Mutations in a minibinder designed against a DUF6966 domain-containing protein

Target, a DUF6966 domain-containing protein from Pseudomonadota (possibly one domain of it): MGPKTAELIDVLEELAILLESDGDNHWSRWMRKAKTLLQASDYSGITYLRSAYGGMGSFNDLVLGQSSEGGVFFWKPGYKELNDRLDGLRNKAAQLGAQIQRSQAE

Starting binder, 65 residues: NQDDARVKEFFRALEKAQKDGLSAEILLRVLKRQLDKMKKSGSPGPKLFEKLMKAFAKKLKKKLN

The site centred on a target loop carrying Val63, Gln66, Phe73 and Trp75, flanked by helical residues including Asp61, Tyr79 and Lys80. From the binder's first helix, Phe10 and Ala13 lay against Phe73, Ala17 against Trp75 and Tyr79, and Asp20 against Tyr79. Binder Leu22 followed in a loop, and the second helix brought Ile26 and Val30 to target Val63.

All structures and binding outcomes described here were computed, and none was measured in an experiment. Each mutant was made from, and compared with, the best design up to that point, called the working design. Mutations always refer to the binder.

1. K16Y replaced a first-helix lysine that only grazed target Tyr79. Predicted binding was essentially unchanged, and the starting sequence remained the working design. The tyrosine made equally little contact, suggesting that a ring had little to gain at this edge of the site. Salt bridges appeared elsewhere, including one from binder Asp20 to target Lys80, without a net benefit.

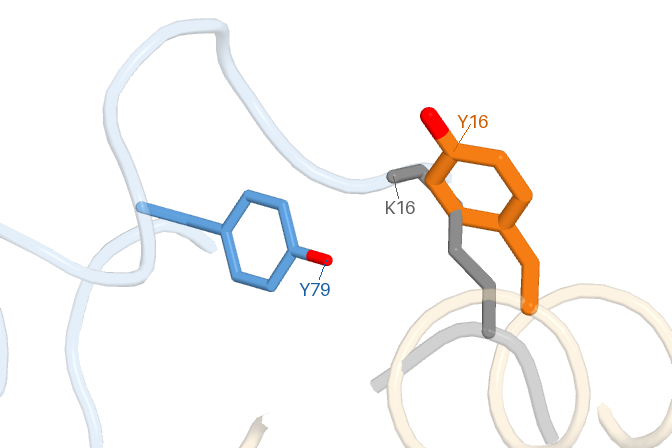
K16Y beside target Tyr79, with the old side chain in gray, the new one in orange and target residues in blue. The close-ups each come from a single predicted structure, whose polar contacts are dashed; the description keeps to bonds found in a majority of the models.

2. F10W+A13V+A17N changed three first-helix residues: Phe10 and Ala13 rested on target Phe73, the Ala13 backbone hydrogen-bonded to Trp75, and Ala17 met Trp75 and Tyr79. The mutant was a much poorer predicted binder, with no reliable placement on the target. All three side chains grew and may have crowded the target's rings, although their effects could not be separated.

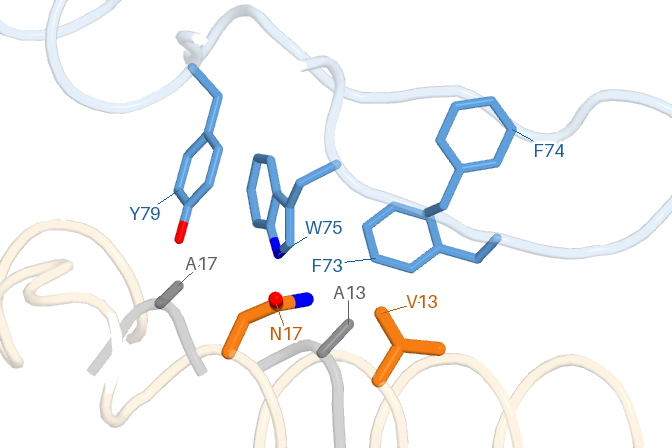
A13V and A17N with target Phe73, Phe74, Trp75 and Tyr79.

3. L22F altered the loop leucine that lay against target Trp75, Tyr79 and Lys80. This gave a better predicted binder, which became the working design. The binder shifted, and Phe22 settled against target Val63, Tyr79 and Asn83, while binder Glu9 reached Val72 and binder Leu27 reached Trp75. A few contacts were lost, but the broad ring probably filled this largely nonpolar patch better than leucine had.

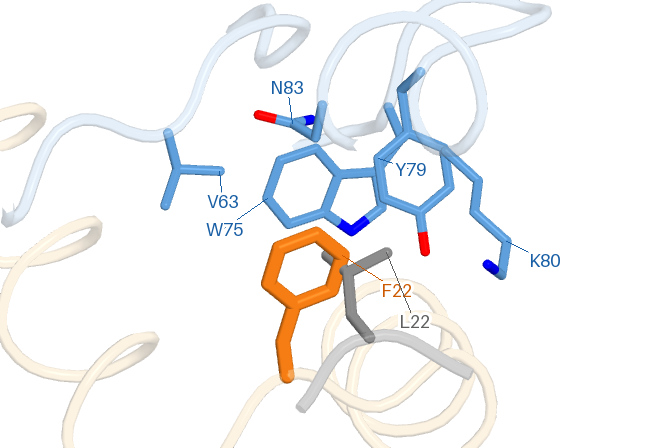
L22F among target Val63, Trp75, Tyr79, Lys80 and Asn83.

4. F22E put a carboxylate in place of the ring contacting target Val63, Tyr79 and Asn83. Predicted binding fell sharply, and no dependable complex emerged. Glutamate presumably lacked the necessary nonpolar surface and would have been costly to shield from water beside valine and tyrosine.

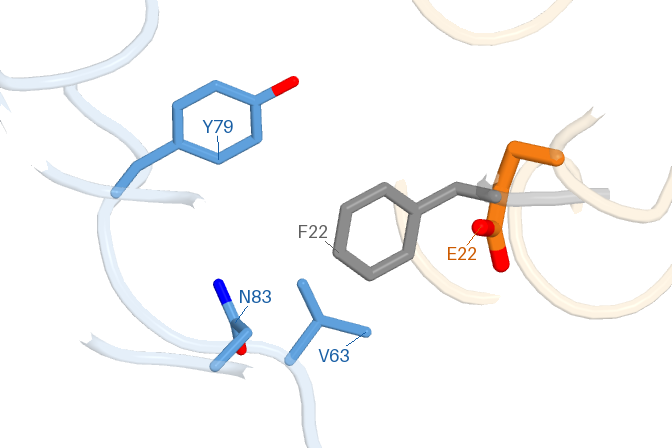
F22E laid onto the working design's pose, with target Val63, Tyr79 and Asn83.

5. E9N shortened and neutralized a first-helix residue that touched target Val72. The mutant was neither a better nor a poorer predicted binder and was not retained. Asn9 kept the Val72 contact, which apparently did not depend on a negative charge.

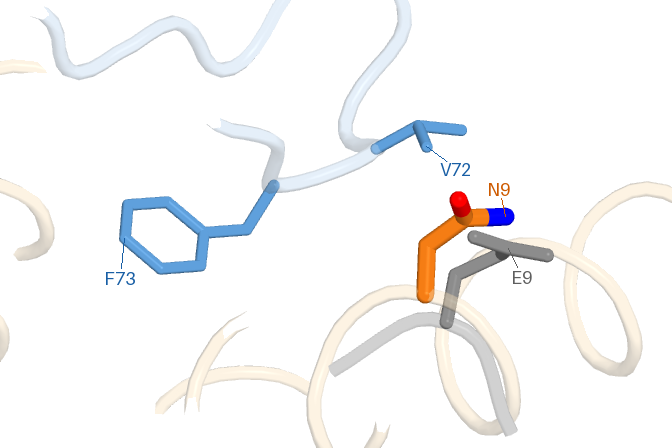
E9N near target Val72 and Phe73.

6. A17V added two methyl groups to the alanine resting on target Trp75. The result was a far poorer predicted binder whose position on the target was uncertain. Valine branches close to the backbone, so it may have held the helix away from the indole ring; it also favors helices less than alanine does.

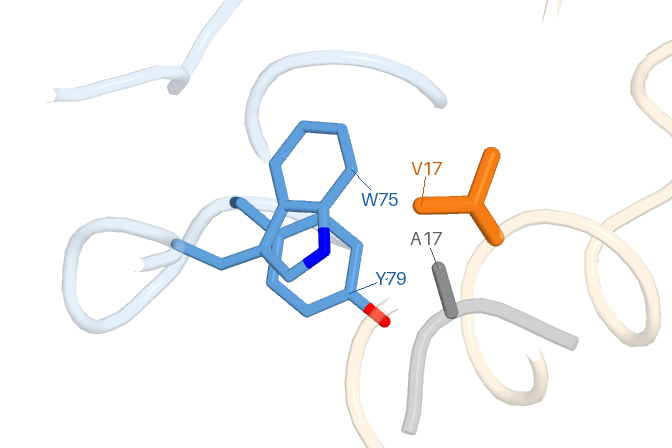
A17V with target Trp75 and Tyr79.

7. A13T changed the alanine that sat on target Phe73 and hydrogen-bonded through its backbone to Trp75. Predicted binding dropped steeply, leaving no trustworthy pose. A backbone hydrogen bond requires close approach, and the branched, partly polar threonine probably fitted that tight space badly.

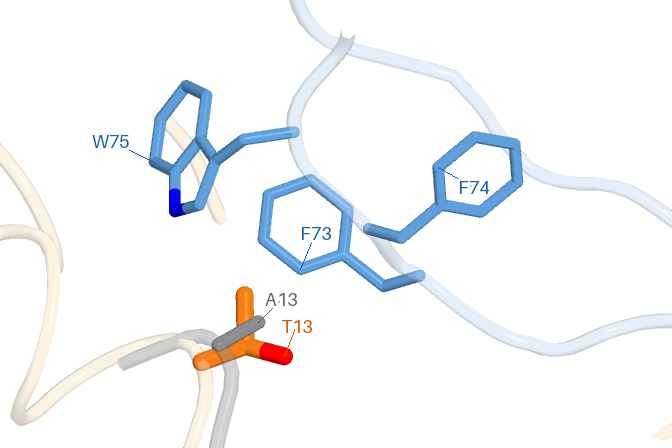
A13T with target Phe73, Phe74 and Trp75.

8. A13S+K16D+L48K combined changes at Ala13, next to target Phe73 and Trp75, at Lys16, which now leaned on target Tyr79, and at Leu48, a third-helix residue with no persistent target contact. The mutant was a much poorer predicted binder and could not be placed with confidence. A hydroxyl against Phe73, the charge reversal at position 16 or disturbed packing within the binder could each have contributed.

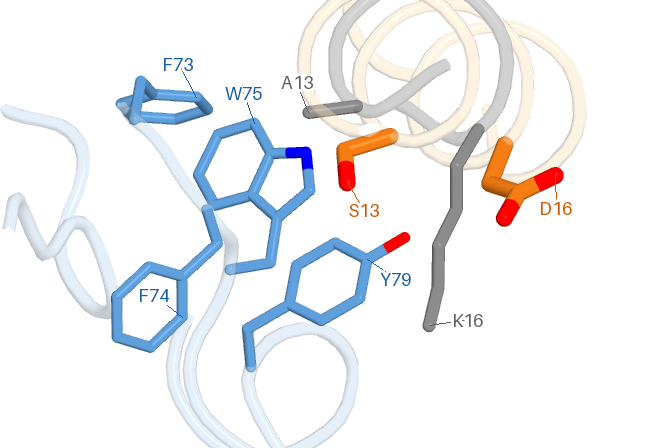
A13S and K16D with target Phe73, Phe74, Trp75 and Tyr79.

9. D20W replaced the first-helix aspartate that hydrogen-bonded to target Tyr79 and touched both Tyr79 and Lys80. It produced a poorer predicted binder. Trp20 lay against target Lys80, Asn83 and Asp84, and neither it nor binder Phe22 contacted Tyr79. These polar neighbours seemingly offered a large aromatic side chain too little to make up for the lost interactions.

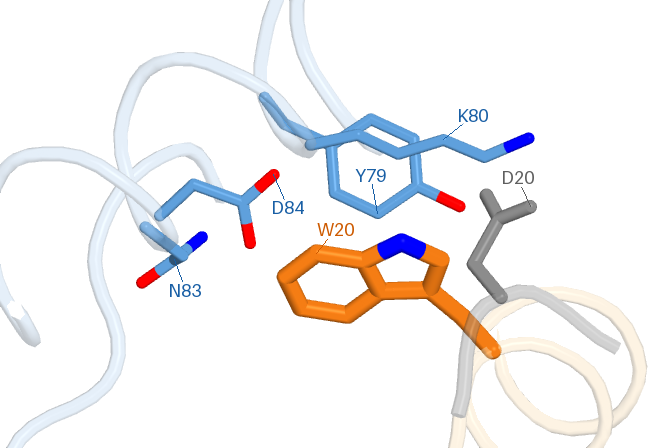
D20W with target Tyr79, Lys80, Asn83 and Asp84.

10. D20S placed a small, neutral residue at the same contact with target Tyr79 and Lys80. This mutant was also a poorer predicted binder. Ser20 scarcely reached either residue, and binder Phe22 lost its contact with target Val63. Together with the tryptophan result, this suggested that aspartate's shape, or its negative charge near Lys80, suited the position.

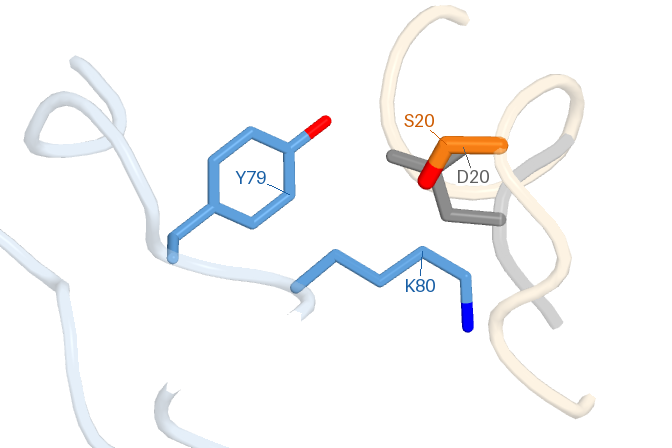
D20S with target Tyr79 and Lys80.

11. E9Y+F22Q+R29H altered Glu9, which touched target Val72; Phe22, which lay on Val63, Tyr79 and Asn83; and second-helix Arg29, which formed a salt bridge with Asp61. The combination was a far poorer predicted binder, without a credible pose. Loss of the ring at position 22 was a plausible cause, given F22E, but the other two mutations were never tested alone.

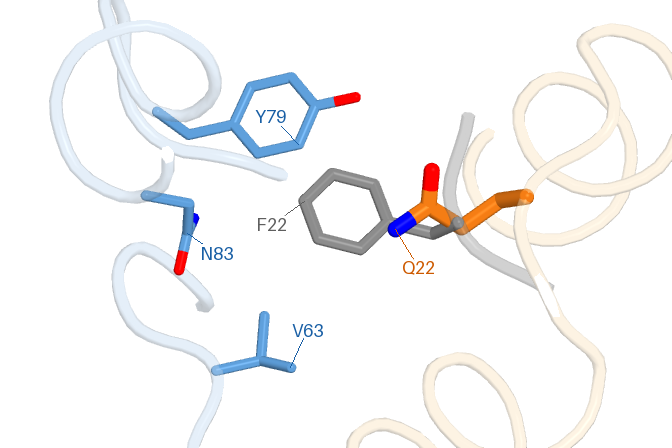
F22Q laid onto the working design's pose, with target Val63, Tyr79 and Asn83.

12. L14A trimmed a first-helix leucine that only brushed target Phe73. Predicted binding deteriorated greatly, and the model found no reliable arrangement of the two chains. So light a contact did not explain the loss. A longer side chain may have been needed to fill space between the binder's helices and the target.

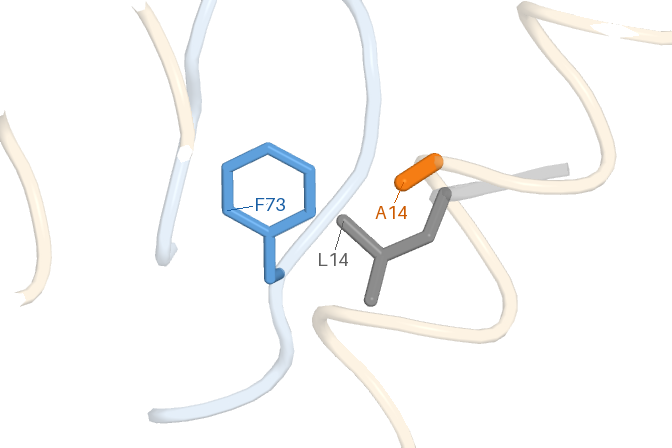
L14A near target Phe73.

13. K16R kept the positive charge of the lysine lying against target Tyr79. The mutant was a poorer predicted binder. Arg16 only skimmed Tyr79 and the binder shifted, with Phe22 trading target Val63 for Trp75 and binder Glu9 and Leu27 losing their contacts. The contacts did not reveal why so conservative a change had moved the binder.

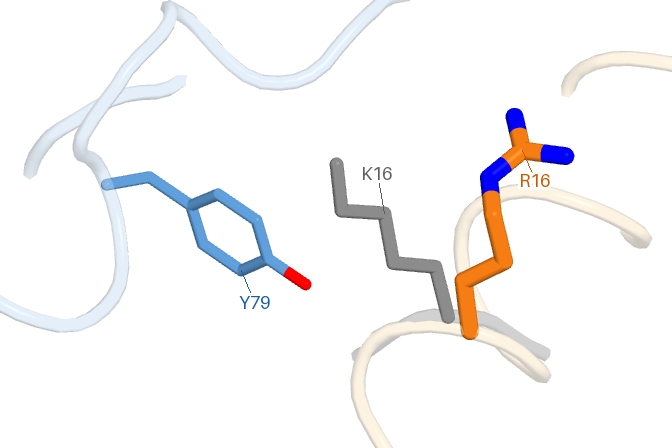
K16R beside target Tyr79.

14. A17V+F22L+F49R changed Ala17 on target Trp75, Phe22 on Val63, Tyr79 and Asn83, and third-helix Phe49 on Phe73. A much poorer predicted binder resulted, with no well-defined pose. A17V had done as much by itself and could have accounted for the loss, so little could be learned about the return to Leu22 or the charge at position 49.

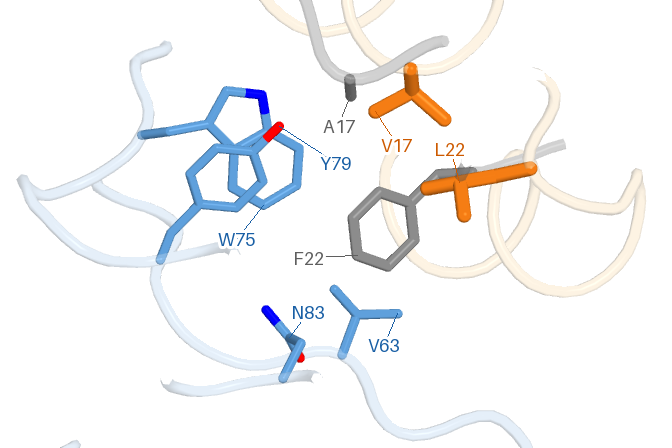
F22L and A17V laid onto the working design's pose, with target Val63, Trp75, Tyr79 and Asn83.

15. A13M introduced a long, flexible side chain where alanine met target Phe73 and Trp75. It gave a far poorer predicted binder that could not be reliably positioned. Because nonpolar, unbranched methionine fared as badly as threonine, lack of room was the simplest explanation for both.

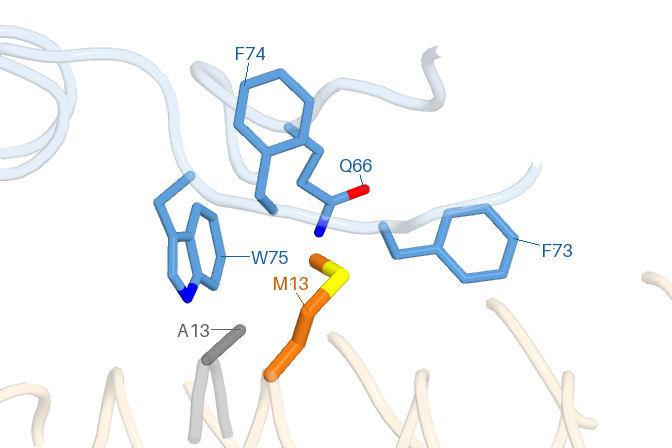
A13M with target Gln66, Phe73, Phe74 and Trp75.

16. E9N+L14Q+G45P changed Glu9, on target Val72; Leu14, at the fringe of target Phe73; and Gly45, a loop residue without lasting target contact. The mutant was a much better predicted binder and became the working design. In a shifted pose, Asn9 hydrogen-bonded to the Phe73 backbone, while Gln14 lay against Phe73 and Trp75 and hydrogen-bonded to Trp75. Pro45 stayed off the target but may have stiffened its loop. Binder Ala13 lost its hydrogen bond, and binder Asp20 exchanged its bond to Tyr79 for a backbone hydrogen bond with Lys80. Gln14 plausibly helped by combining leucine's reach with a polar tip, but the gain could be assigned only to the set, in which E9N alone had been neutral.

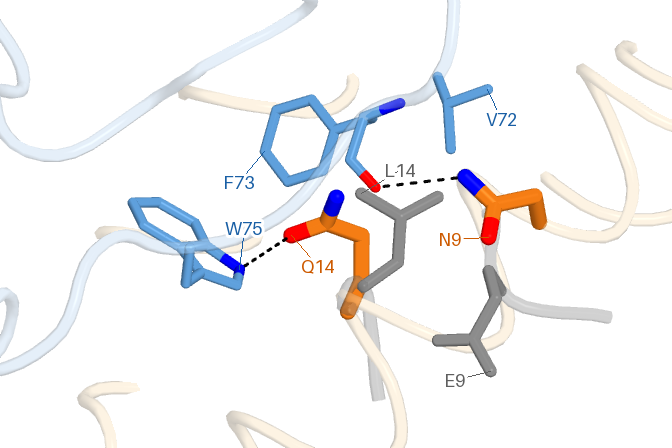
E9N and L14Q with target Val72, Phe73 and Trp75.

17. D36R reversed the charge of a second-helix residue that made no consistent target contact. Predicted binding stayed about level, and the mutation was not kept. Arg36 touched target Met56 and formed a salt bridge with Asp61, as did binder Arg33. These pairs were probably too exposed to water to add much.

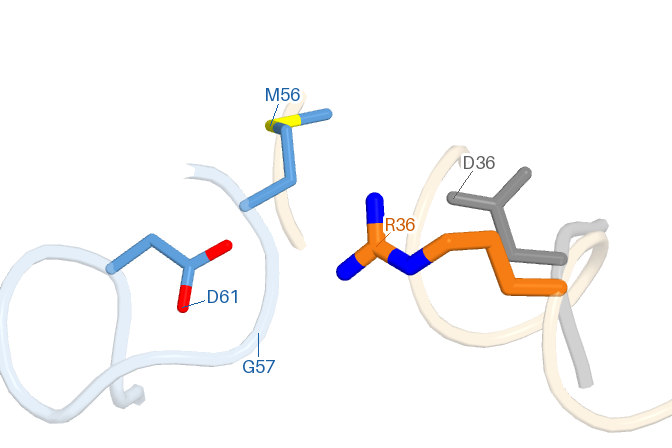
D36R with target Met56, Gly57 and Asp61.

18. I26K replaced the second-helix isoleucine resting on target Val63. This yielded a better predicted binder, adopted as the working design. Lys26 kept the Val63 contact, added Asn83 and formed a salt bridge with target Asp87; binder Phe22 and Arg29 also gained contact with Val63. Lysine's hydrocarbon stem likely stood in for isoleucine while its amine reached the acid beyond.

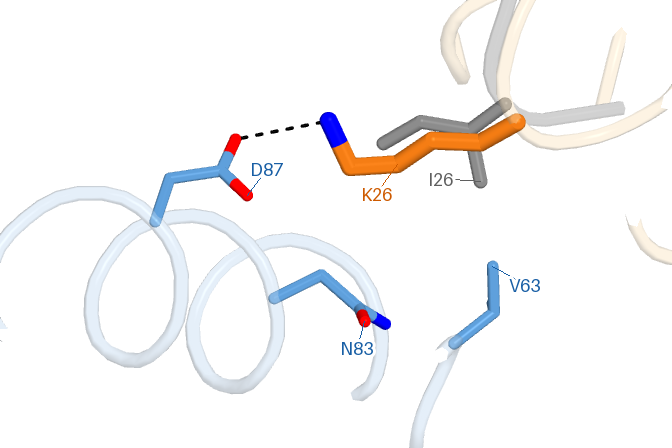
I26K with target Val63, Asn83 and Asp87.

19. K8D reversed the charge of a first-helix lysine with no stable contact to the target. The mutant was a far poorer predicted binder and was set aside. Asp8 also stayed clear of the target, yet binder Gln14 lost its packing on Phe73 and Trp75 and its hydrogen bond. The effect was apparently indirect, perhaps because aspartate weakened the helix or altered its charge balance.

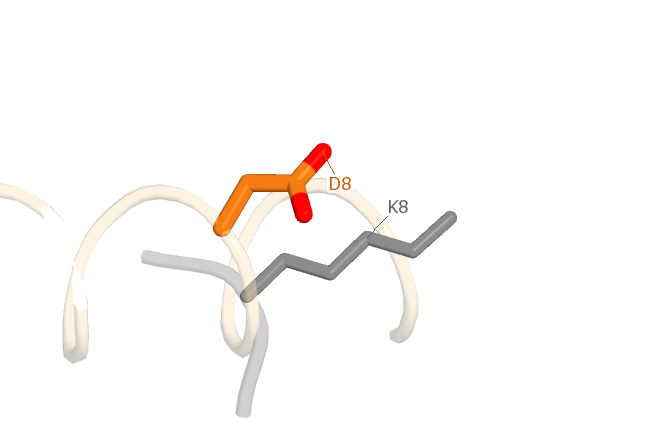
K8D, with no target residue close enough to be drawn.

The best design overall was mutant 18, carrying E9N+L14Q+L22F+I26K+G45P. It was a far better predicted binder than the starting sequence, and its interface was modelled with confidence.

Final binder: NQDDARVKNFFRAQEKAQKDGFSAEKLLRVLKRQLDKMKKSGSPPPKLFEKLMKAFAKKLKKKLN

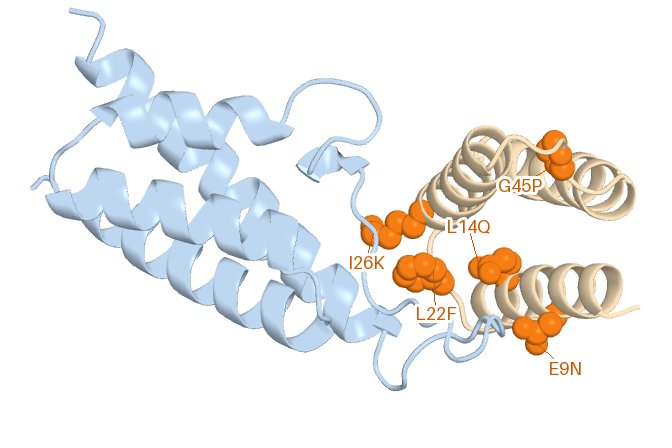
The whole final complex, with the target in pale blue, the binder in pale orange and side chains that differ from the start as orange spheres.

The predictions favored a binder that fitted closely around target Phe73, Trp75, Tyr79 and Val63. Alanine was preferred at binder positions 13 and 17, directly against the rings, and every mutant with a larger residue at either lost heavily in predicted binding. Phe10 and Val30 supplied further nonpolar packing, although neither was varied alone. Position 22 was best served by phenylalanine, ahead of leucine and far ahead of glutamate. Position 14 appeared to need a side chain longer than alanine, and Gln14, introduced with Asn9 and Pro45, offered both packing and a hydrogen bond to target Trp75.

Around this core, the predictions favored Lys26, which covered target Val63 while pairing with Asp87, and aspartate over serine or tryptophan at position 20, near target Lys80. An extra peripheral salt bridge from position 36 brought no predicted gain. The changes to avoid were added bulk at positions 13 and 17, truncation at 14, an acid at 22, arginine at 16 and aspartate at 8, even though that last position lay off the interface.